Mutating a nanobody against a molybdopterin synthase sulfur carrier subunit

The target is the molybdopterin synthase sulfur carrier subunit from a Schekmanbacteria bacterium.

Target sequence: MTLKILYFAAIREKLGKKSEEITAREGETVGDLMKRLSEKYEIVAQMEKTLMVAVNKEYRDNSYLLKDGDEVALIPPVSGGQ

Starting nanobody and first baseline, numbered sequentially along the chain: QVQLVESGGGLVQAGGSLRLSCAASGRTDSILAYGWFRQAPGKERDIVAAIDVEDDGAYYADSVKGRFTISRDNAKNTVYLQMNSLKPEDTAVYYCNAEFKDYRTGEYLYSWGQGTQVTVSS

A model of the two together, with the target as the first chain:
Amino acid sequence: MTLKILYFAAIREKLGKKSEEITAREGETVGDLMKRLSEKYEIVAQMEKTLMVAVNKEYRDNSYLLKDGDEVALIPPVSGGQ
Amino acid sequence: QVQLVESGGGLVQAGGSLRLSCAASGRTDSILAYGWFRQAPGKERDIVAAIDVEDDGAYYADSVKGRFTISRDNAKNTVYLQMNSLKPEDTAVYYCNAEFKDYRTGEYLYSWGQGTQVTVSS
Repeated sequence: MTLKILYFAAIREKLGKKSEEITAREGETVGDLMKRLSEKYEIVAQMEKTLMVAVNKEYRDNSYLLKDGDEVALIPPVSGGQ
Repeated sequence: QVQLVESGGGLVQAGGSLRLSCAASGRTDSILAYGWFRQAPGKERDIVAAIDVEDDGAYYADSVKGRFTISRDNAKNTVYLQMNSLKPEDTAVYYCNAEFKDYRTGEYLYSWGQGTQVTVSS
């Protein structure tokens, strides 16, 4: 299946690209995808515990099952200390 | 560096609408994204919506999608949250947030506003 990854804010700025298409296996979850992207990009790895993920413009957790054509946005954390 | 001031909160009946505003000042040219968060008493602060300044791409929590709209006015350095079809469950302090790049260090940092109370009565 094919996914469109969108890089938000700091991730977009650091990577120098806004989007990327990737091939994913059937049955891949948000958590599985995040692990692969963390292995590929240091900025994603640095933010892994705090990144938020939106699938088709709705925030989802790591257990969410991805489908062919899903649009997955990686959104840097805004939930640091108060 | 970056300062944020929220406004527009208040008391509203269920089914009503409010528009929150968040005015940014300081090094606003370094801002990469804005977000709205909310915190109900005794609960953790939750993401409500976020917008990327590059393309105004907007993202929403499942609980508010279809009812809330995040937008911004570049000329005024202001981000908005239009809240429609309000429910008592939307009662919370709403916080504006901005992610920005520190021009001296290259670090990605963020600022929070002080919050604005929204109370939805049944």

All structures and binding effects below are model predictions, not experimental measurements.

Step 1 is A33F + E54L. In the nanobody, A33 of CDR1 rests against target F8, and E54 of CDR2 forms a salt bridge with target R12. The predicted effect is negative, and the baseline stays. The model cannot place this variant with confidence. Phenylalanine may be too large for the space alanine fills, and leucine cannot pair with arginine, but the two effects cannot be separated.

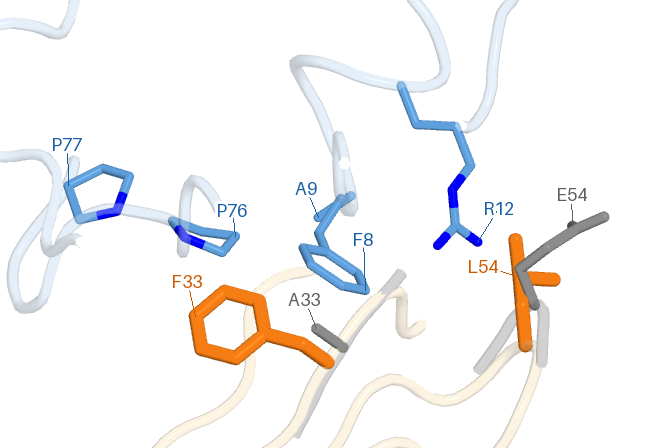
A33F + E54L near target F8, A9 and R12, with old side chains in gray, new ones in orange and target residues in blue. Dashes in these pictures mark polar contacts in a single prediction; the discussion ignores those that don't recur across predictions.

Step 2 is D55N + Y59M, both in CDR2. D55 forms a salt bridge with target K18, while the nanobody's Y59 lies across target F8, A54, K57, Y59, A73 and I75. By the model, the variant is far more likely to bind, and it becomes the baseline. N55 hydrogen bonds to the backbone of target Y7 and K18 and packs against L6 and K18. M59 settles on target M52, A54 and I75. An amide can donate hydrogen bonds that a carboxylate cannot, and flexible methionine may suit this hydrophobic patch, though this step alone cannot divide the credit.

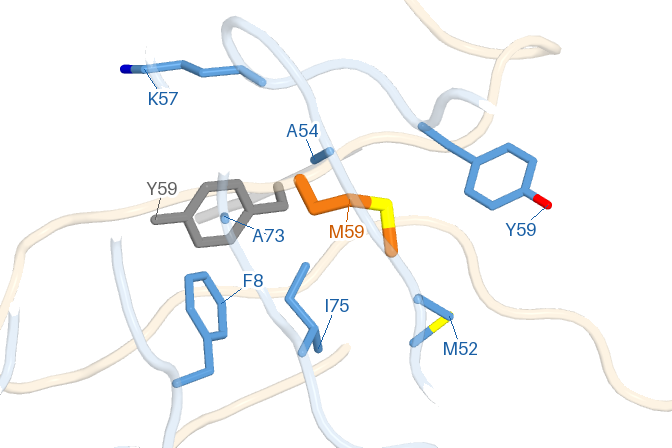
Y59M among target F8, M52, A54, Y59 and I75.

Step 3 tries I51S + E54Y + N55W in CDR2. I51 grazes target F8, E54 leans on target R12, and N55 holds its backbone hydrogen bonds. The predicted effect is negative, so none is kept. S51 makes no steady contact, and Y54 touches target R12 and K18. W55 spreads over target L6, F8, K18 and S19, keeping the hydrogen bond to Y7 but losing the one to K18. The extra aromatic surface may not make up for that loss or for the smaller side chain at 51.

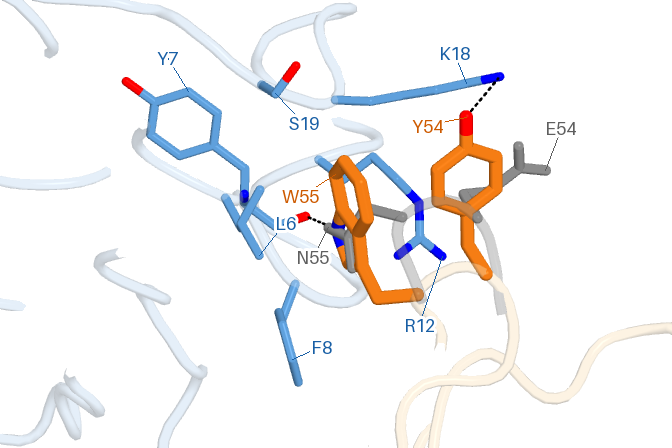
N55W and E54Y beside target L6, Y7, F8, R12 and K18.

Step 4 pairs E54Q + Y110I. E54 lies against target R12, and Y110 in CDR3 packs on target V78 and hydrogen bonds to the backbone of P77. The model rates the pair less likely to bind than the baseline, which stands. Q54 gains hydrogen bonds to target R12 and E13, but I110 only brushes P77 and V78. Weaker packing on V78 is a plausible cost, although either mutation could be responsible.

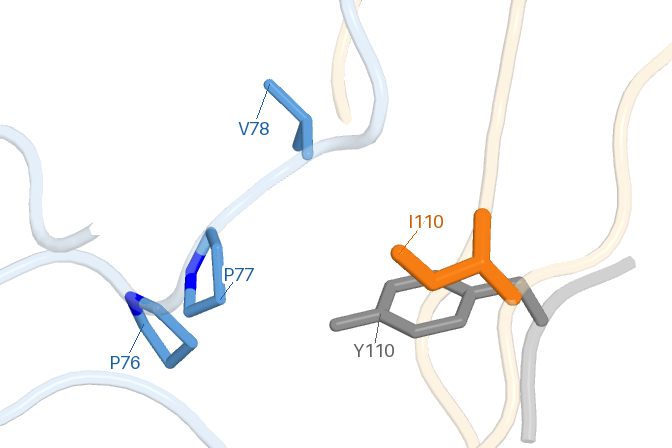
Y110I next to target P76, P77 and V78.

Step 5 is G57E + Y110R. G57 in CDR2 scarcely reaches target L6 and F8, while Y110 sits on target P77 and V78. Here the predicted effect is negative, and both are dropped. R110 keeps contact with V78 and hydrogen bonds to the backbone of target P76. E57 packs on target L6 and F8 and forms a salt bridge with K57, but also approaches the like charge of target E71. N55 loses its contact with target L6, suggesting that the new side chain at 57 disturbs the loop.

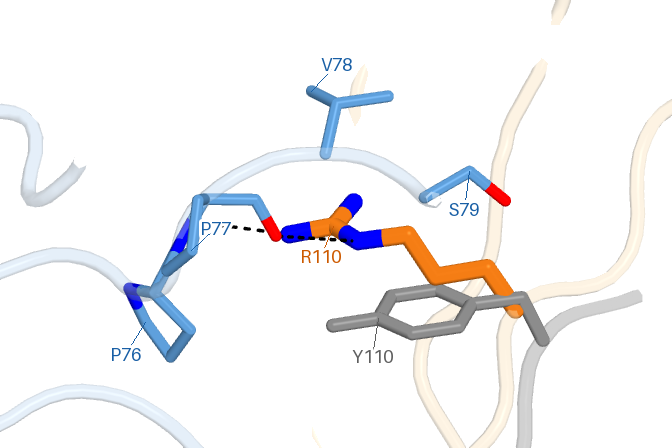
Y110R with target P76, P77, V78 and S79.

Step 6 combines D52Y + E99F + Y108F. D52 in CDR2 packs on target F8, hydrogen bonds to the backbone of A9 and forms a salt bridge with R12. In CDR3, E99 touches target A9, and Y108 lies along target A10, E13 and K14. The variant is far less likely to bind, by the model, and is set aside. No reliable complex emerges. Each mutation removes a charged or polar group, and losing the carboxylate at 52 is a likely, but not isolated, cause.

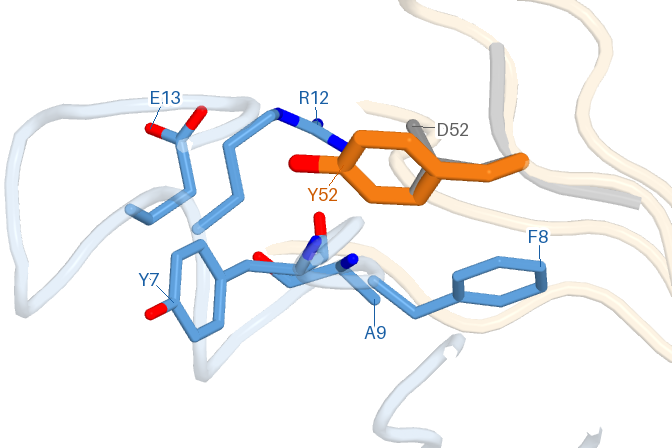
D52Y near target F8, A9 and R12, with the variant laid onto the baseline's pose.

Step 7 makes G57D alone, at the glycine that skims target L6 and F8. Its predicted effect is negative, and glycine stays. D57 packs on target F8, and N55 again loses target L6. Both acidic replacements put a charge against hydrophobic residues, and both give up glycine's backbone freedom, either of which could explain the cost.

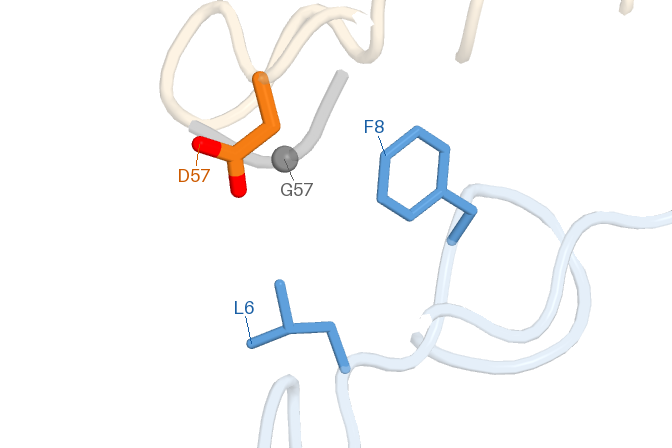
G57D beside target L6 and F8.

Step 8 is N55D, restoring the starting residue. N55 packs on target L6 and K18 and bonds to the backbone of Y7 and K18. The model finds the reversion less likely to bind, so N55 remains. D55 makes only glancing contact with target K18, and both hydrogen bonds disappear. The two side chains are nearly the same size, which points to asparagine's hydrogen-donating amide as the useful feature.

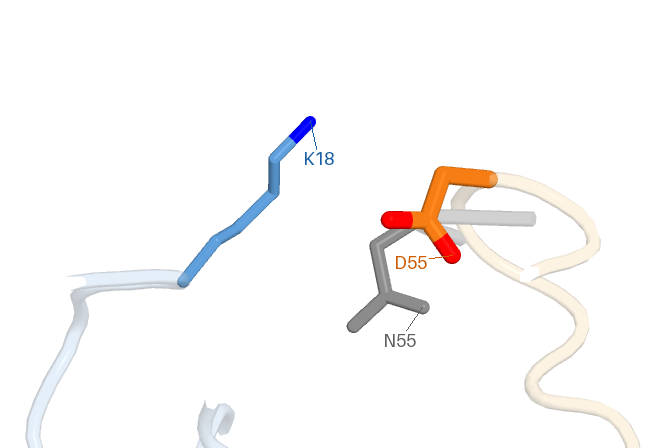
N55D near target K18, with the old binder laid onto the new pose.

Step 9 is I51V + D52V. I51 has marginal contact with target F8, and D52 engages target F8, A9 and R12. The predicted effect is strongly negative, leaving the baseline in place. The model finds no dependable pose. Trimming isoleucine to valine is a mild change, so suspicion falls on V52, which can form neither the hydrogen bond nor the salt bridge.

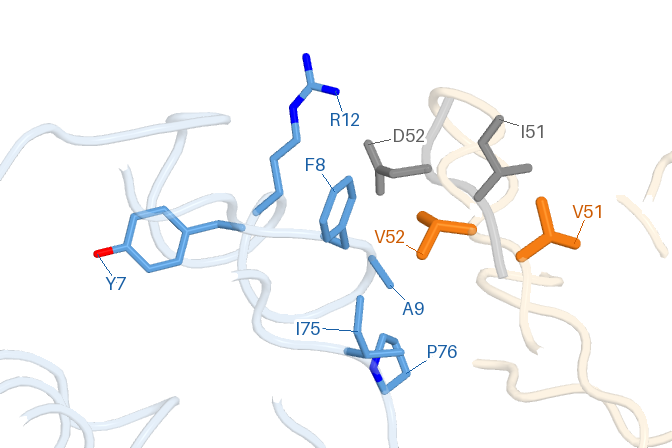
D52V and I51V near target F8, A9, R12 and I75.

Step 10 changes only that aspartate, with D52I, at its contacts with target F8, A9 and R12. Binding becomes far less likely, by the model, and D52 is retained. Again the complex cannot be placed confidently. This one mutation is enough, suggesting that a hydrophobic side chain beside F8 cannot stand in for the polar interactions.

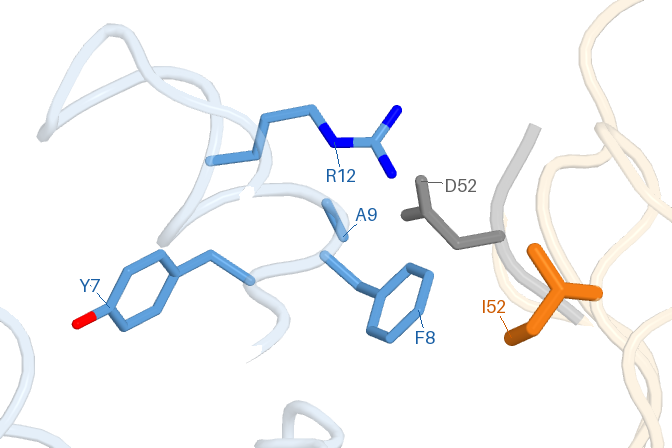
D52I with target Y7, F8, A9 and R12.

Step 11 brings together V53L + A58V + Y110H. In CDR2, V53 grazes target R12 and A58 grazes target F8 and K57, while Y110 contacts target P77 and V78. The predicted effect is positive, and all three enter the baseline. L53 still hardly touches R12, V58 now packs on target K57, and H110 stays on V78 without the hydrogen bond to P77. The added packing at 58 may help, but no single mutation can be credited.

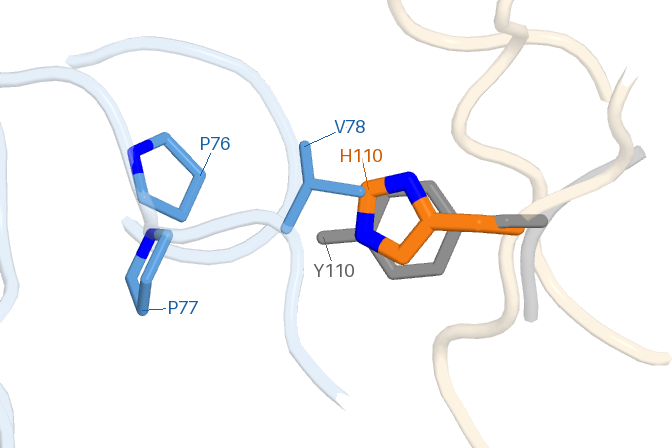
Y110H beside target P76, P77 and V78.

Step 12 is N55K + G57D + Y108Q. N55 bonds to the backbone of target Y7 and K18, G57 lies near target L6 and F8, and Y108 covers target A10, E13 and K14. The model makes this variant much less likely to bind, and it is discarded. It has no trustworthy pose. G57D was already unfavorable alone, K55 would bring a positive charge toward target K18, and Q108 removes a ring from the target's helix, so several costs may add up.

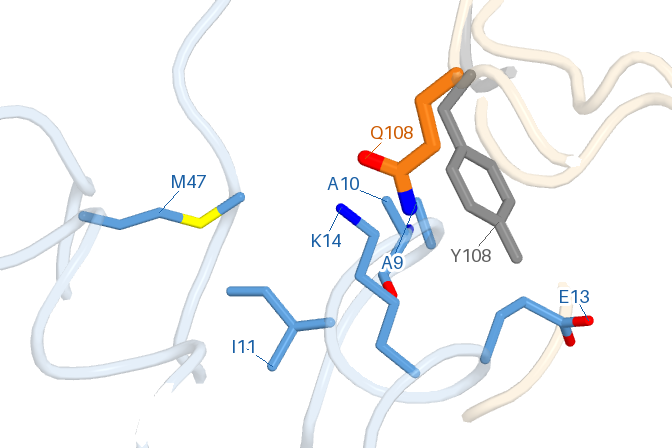
Y108Q near target A10, E13 and K14, with the variant laid onto the baseline's pose.

Step 13 tests L53D, where the leucine only just reaches target R12. The predicted effect is negative, so leucine stays. D53 remains at the fringe of R12 and forms no salt bridge. Neighboring E54 does pair with R12, but comes close to target E13, while N55 loses its hydrogen bond to target K18 and E99 loses one to the backbone of target A10. Another acid in this already acidic loop may shift it unfavorably.

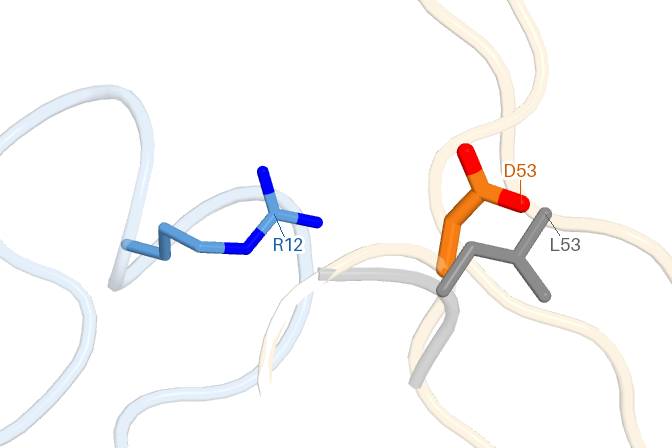
L53D near target R12.

Step 14 is E54G, removing a side chain that packs on target R12. By the model, the variant is more likely to bind, and it is the new baseline. G54 has only faint contact with target R12 and K18, and N55 stops packing on K18 while keeping its hydrogen bonds. The contacts do not explain the gain. Glycine may ease the turn between D52 and N55, or remove a charge repelled by target E13.

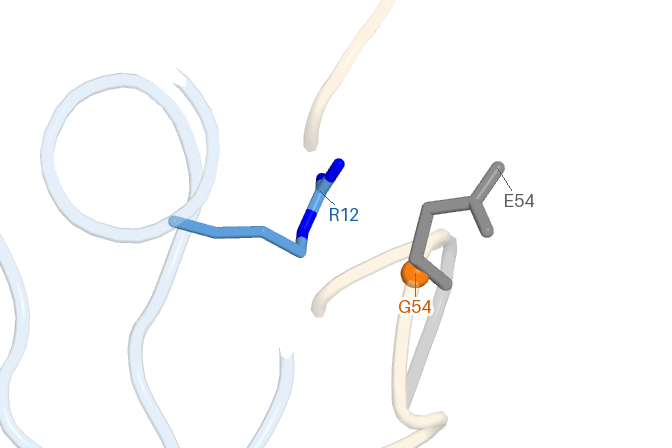
E54G near target R12.

Step 15 is M59Y, another return to a starting residue. M59 packs on target A54 and I75. The reversion has a negative predicted effect, and methionine is kept. The tyrosine touches more of the target, including M52, E58 and Y59. However, framework Y60 loses its backbone hydrogen bond to target Y59, and framework I47 loses target M52. The rigid ring probably gains its contacts at its neighbors' expense.

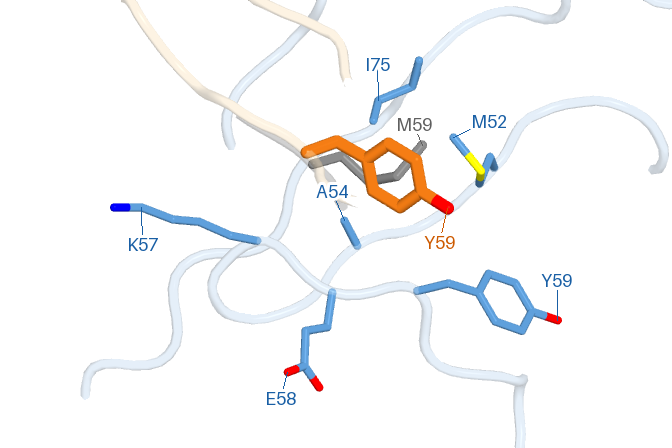
M59Y among target M52, A54, E58, Y59 and I75.

Step 16 tries D52S at the residue that meets target F8, A9 and R12. The predicted effect is large and negative, and the baseline is unchanged. The model again fails to settle on a pose. Serine is small and can hydrogen bond, so bulk and hydrophobicity cannot be the whole problem at 52. Every replacement tried lacks the carboxylate, which appears to be what this site needs.

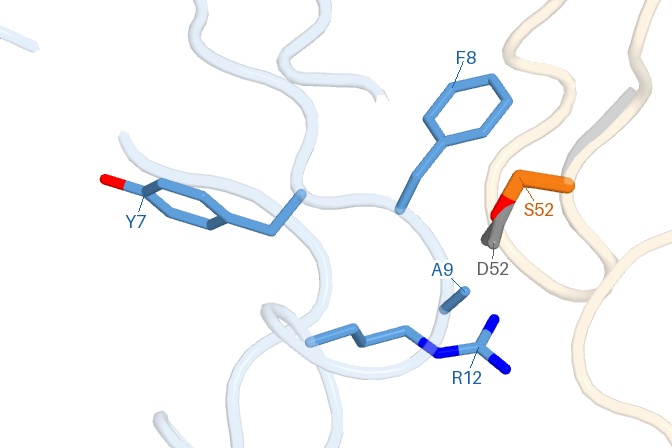
D52S with target Y7, F8, A9 and R12.

Step 17 is H110N, at the histidine resting on target V78. The predicted effect is about neutral, and H110 stays in the baseline. N110 packs on V78 as well, so a ring seems unnecessary here and a compact polar side chain can serve.

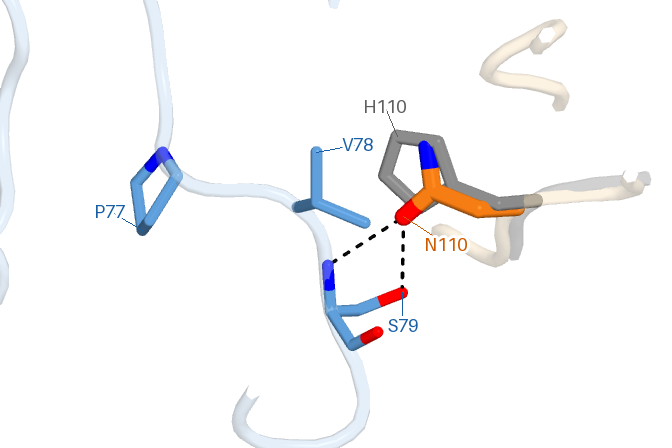
H110N beside target P77, V78 and S79.

Step 18 is L32I + N55D + Y108S. L32 in CDR1 packs on target A9 and E13, and its backbone hydrogen bonds to R12. N55 touches target L6 and bonds to Y7 and K18, and Y108 lies on target A10, E13 and K14. The combination is far less likely to bind, by the model, and is not kept. No convincing complex is predicted. N55D was unfavorable alone, and altering two residues that cover the target's helix probably deepens the loss.

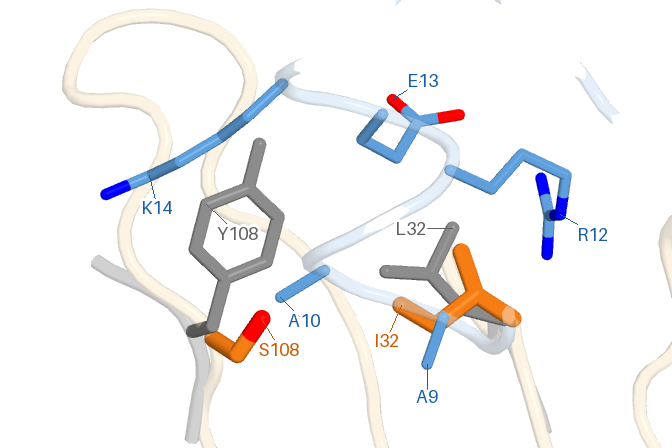
Y108S and L32I near target A9, A10, E13 and K14, with the variant laid onto the baseline's pose.

Step 19 makes H110M, again at the contact with target V78. The predicted effect is negative, so histidine remains. M110 still packs on V78, and the contacts offer no explanation. A long, flexible nonpolar chain may suit this spot less well than histidine or asparagine.

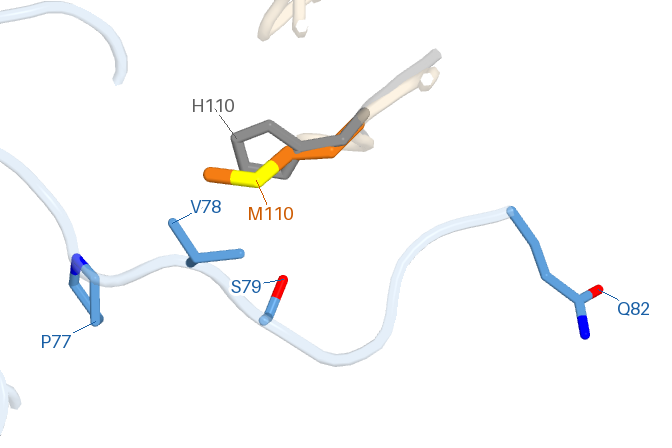
H110M with target P77, V78, S79 and Q82.

The best design is the baseline from step 14, carrying V53L + E54G + D55N + A58V + Y59M + Y110H. By the model, it is far more likely to bind than the starting nanobody, and its interface is predicted with confidence.

Final sequence: QVQLVESGGGLVQAGGSLRLSCAASGRTDSILAYGWFRQAPGKERDIVAAIDLGNDGVMYADSVKGRFTISRDNAKNTVYLQMNSLKPEDTAVYYCNAEFKDYRTGEYLHSWGQGTQVTVSS

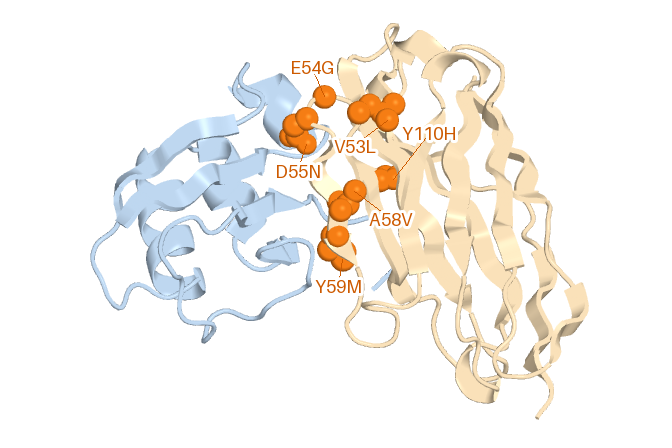
The whole final complex, with the target in pale blue, the nanobody in pale orange and side chains that differ from the start as orange spheres.

Against this target, the predictions favor a CDR2 that makes precise polar contacts. Position 52 needs aspartate, facing target R12 and the backbone of A9. Position 55 prefers asparagine, bonded to the backbone of target Y7 and K18. Methionine at 59 covers target A54 and I75 while letting the nanobody's Y60 pair with the backbone of target K57 and Y59. Glycine is favored at 54 and 57, and L53 and V58 are supported as part of a group.

Outside CDR2, L32, E99 and Y108 cover the target's surface from A9 to K14 and seem worth keeping, though none was changed alone. Framework F37 and W112 meet target V78, together with a compact polar residue at 110, either histidine or asparagine. The predictions argue against replacing D52, placing acids at 53, 55 or 57, and using tyrosine at 59 or methionine at 110. Larger side chains that add contacts are not favored when they cost the backbone hydrogen bonds around them.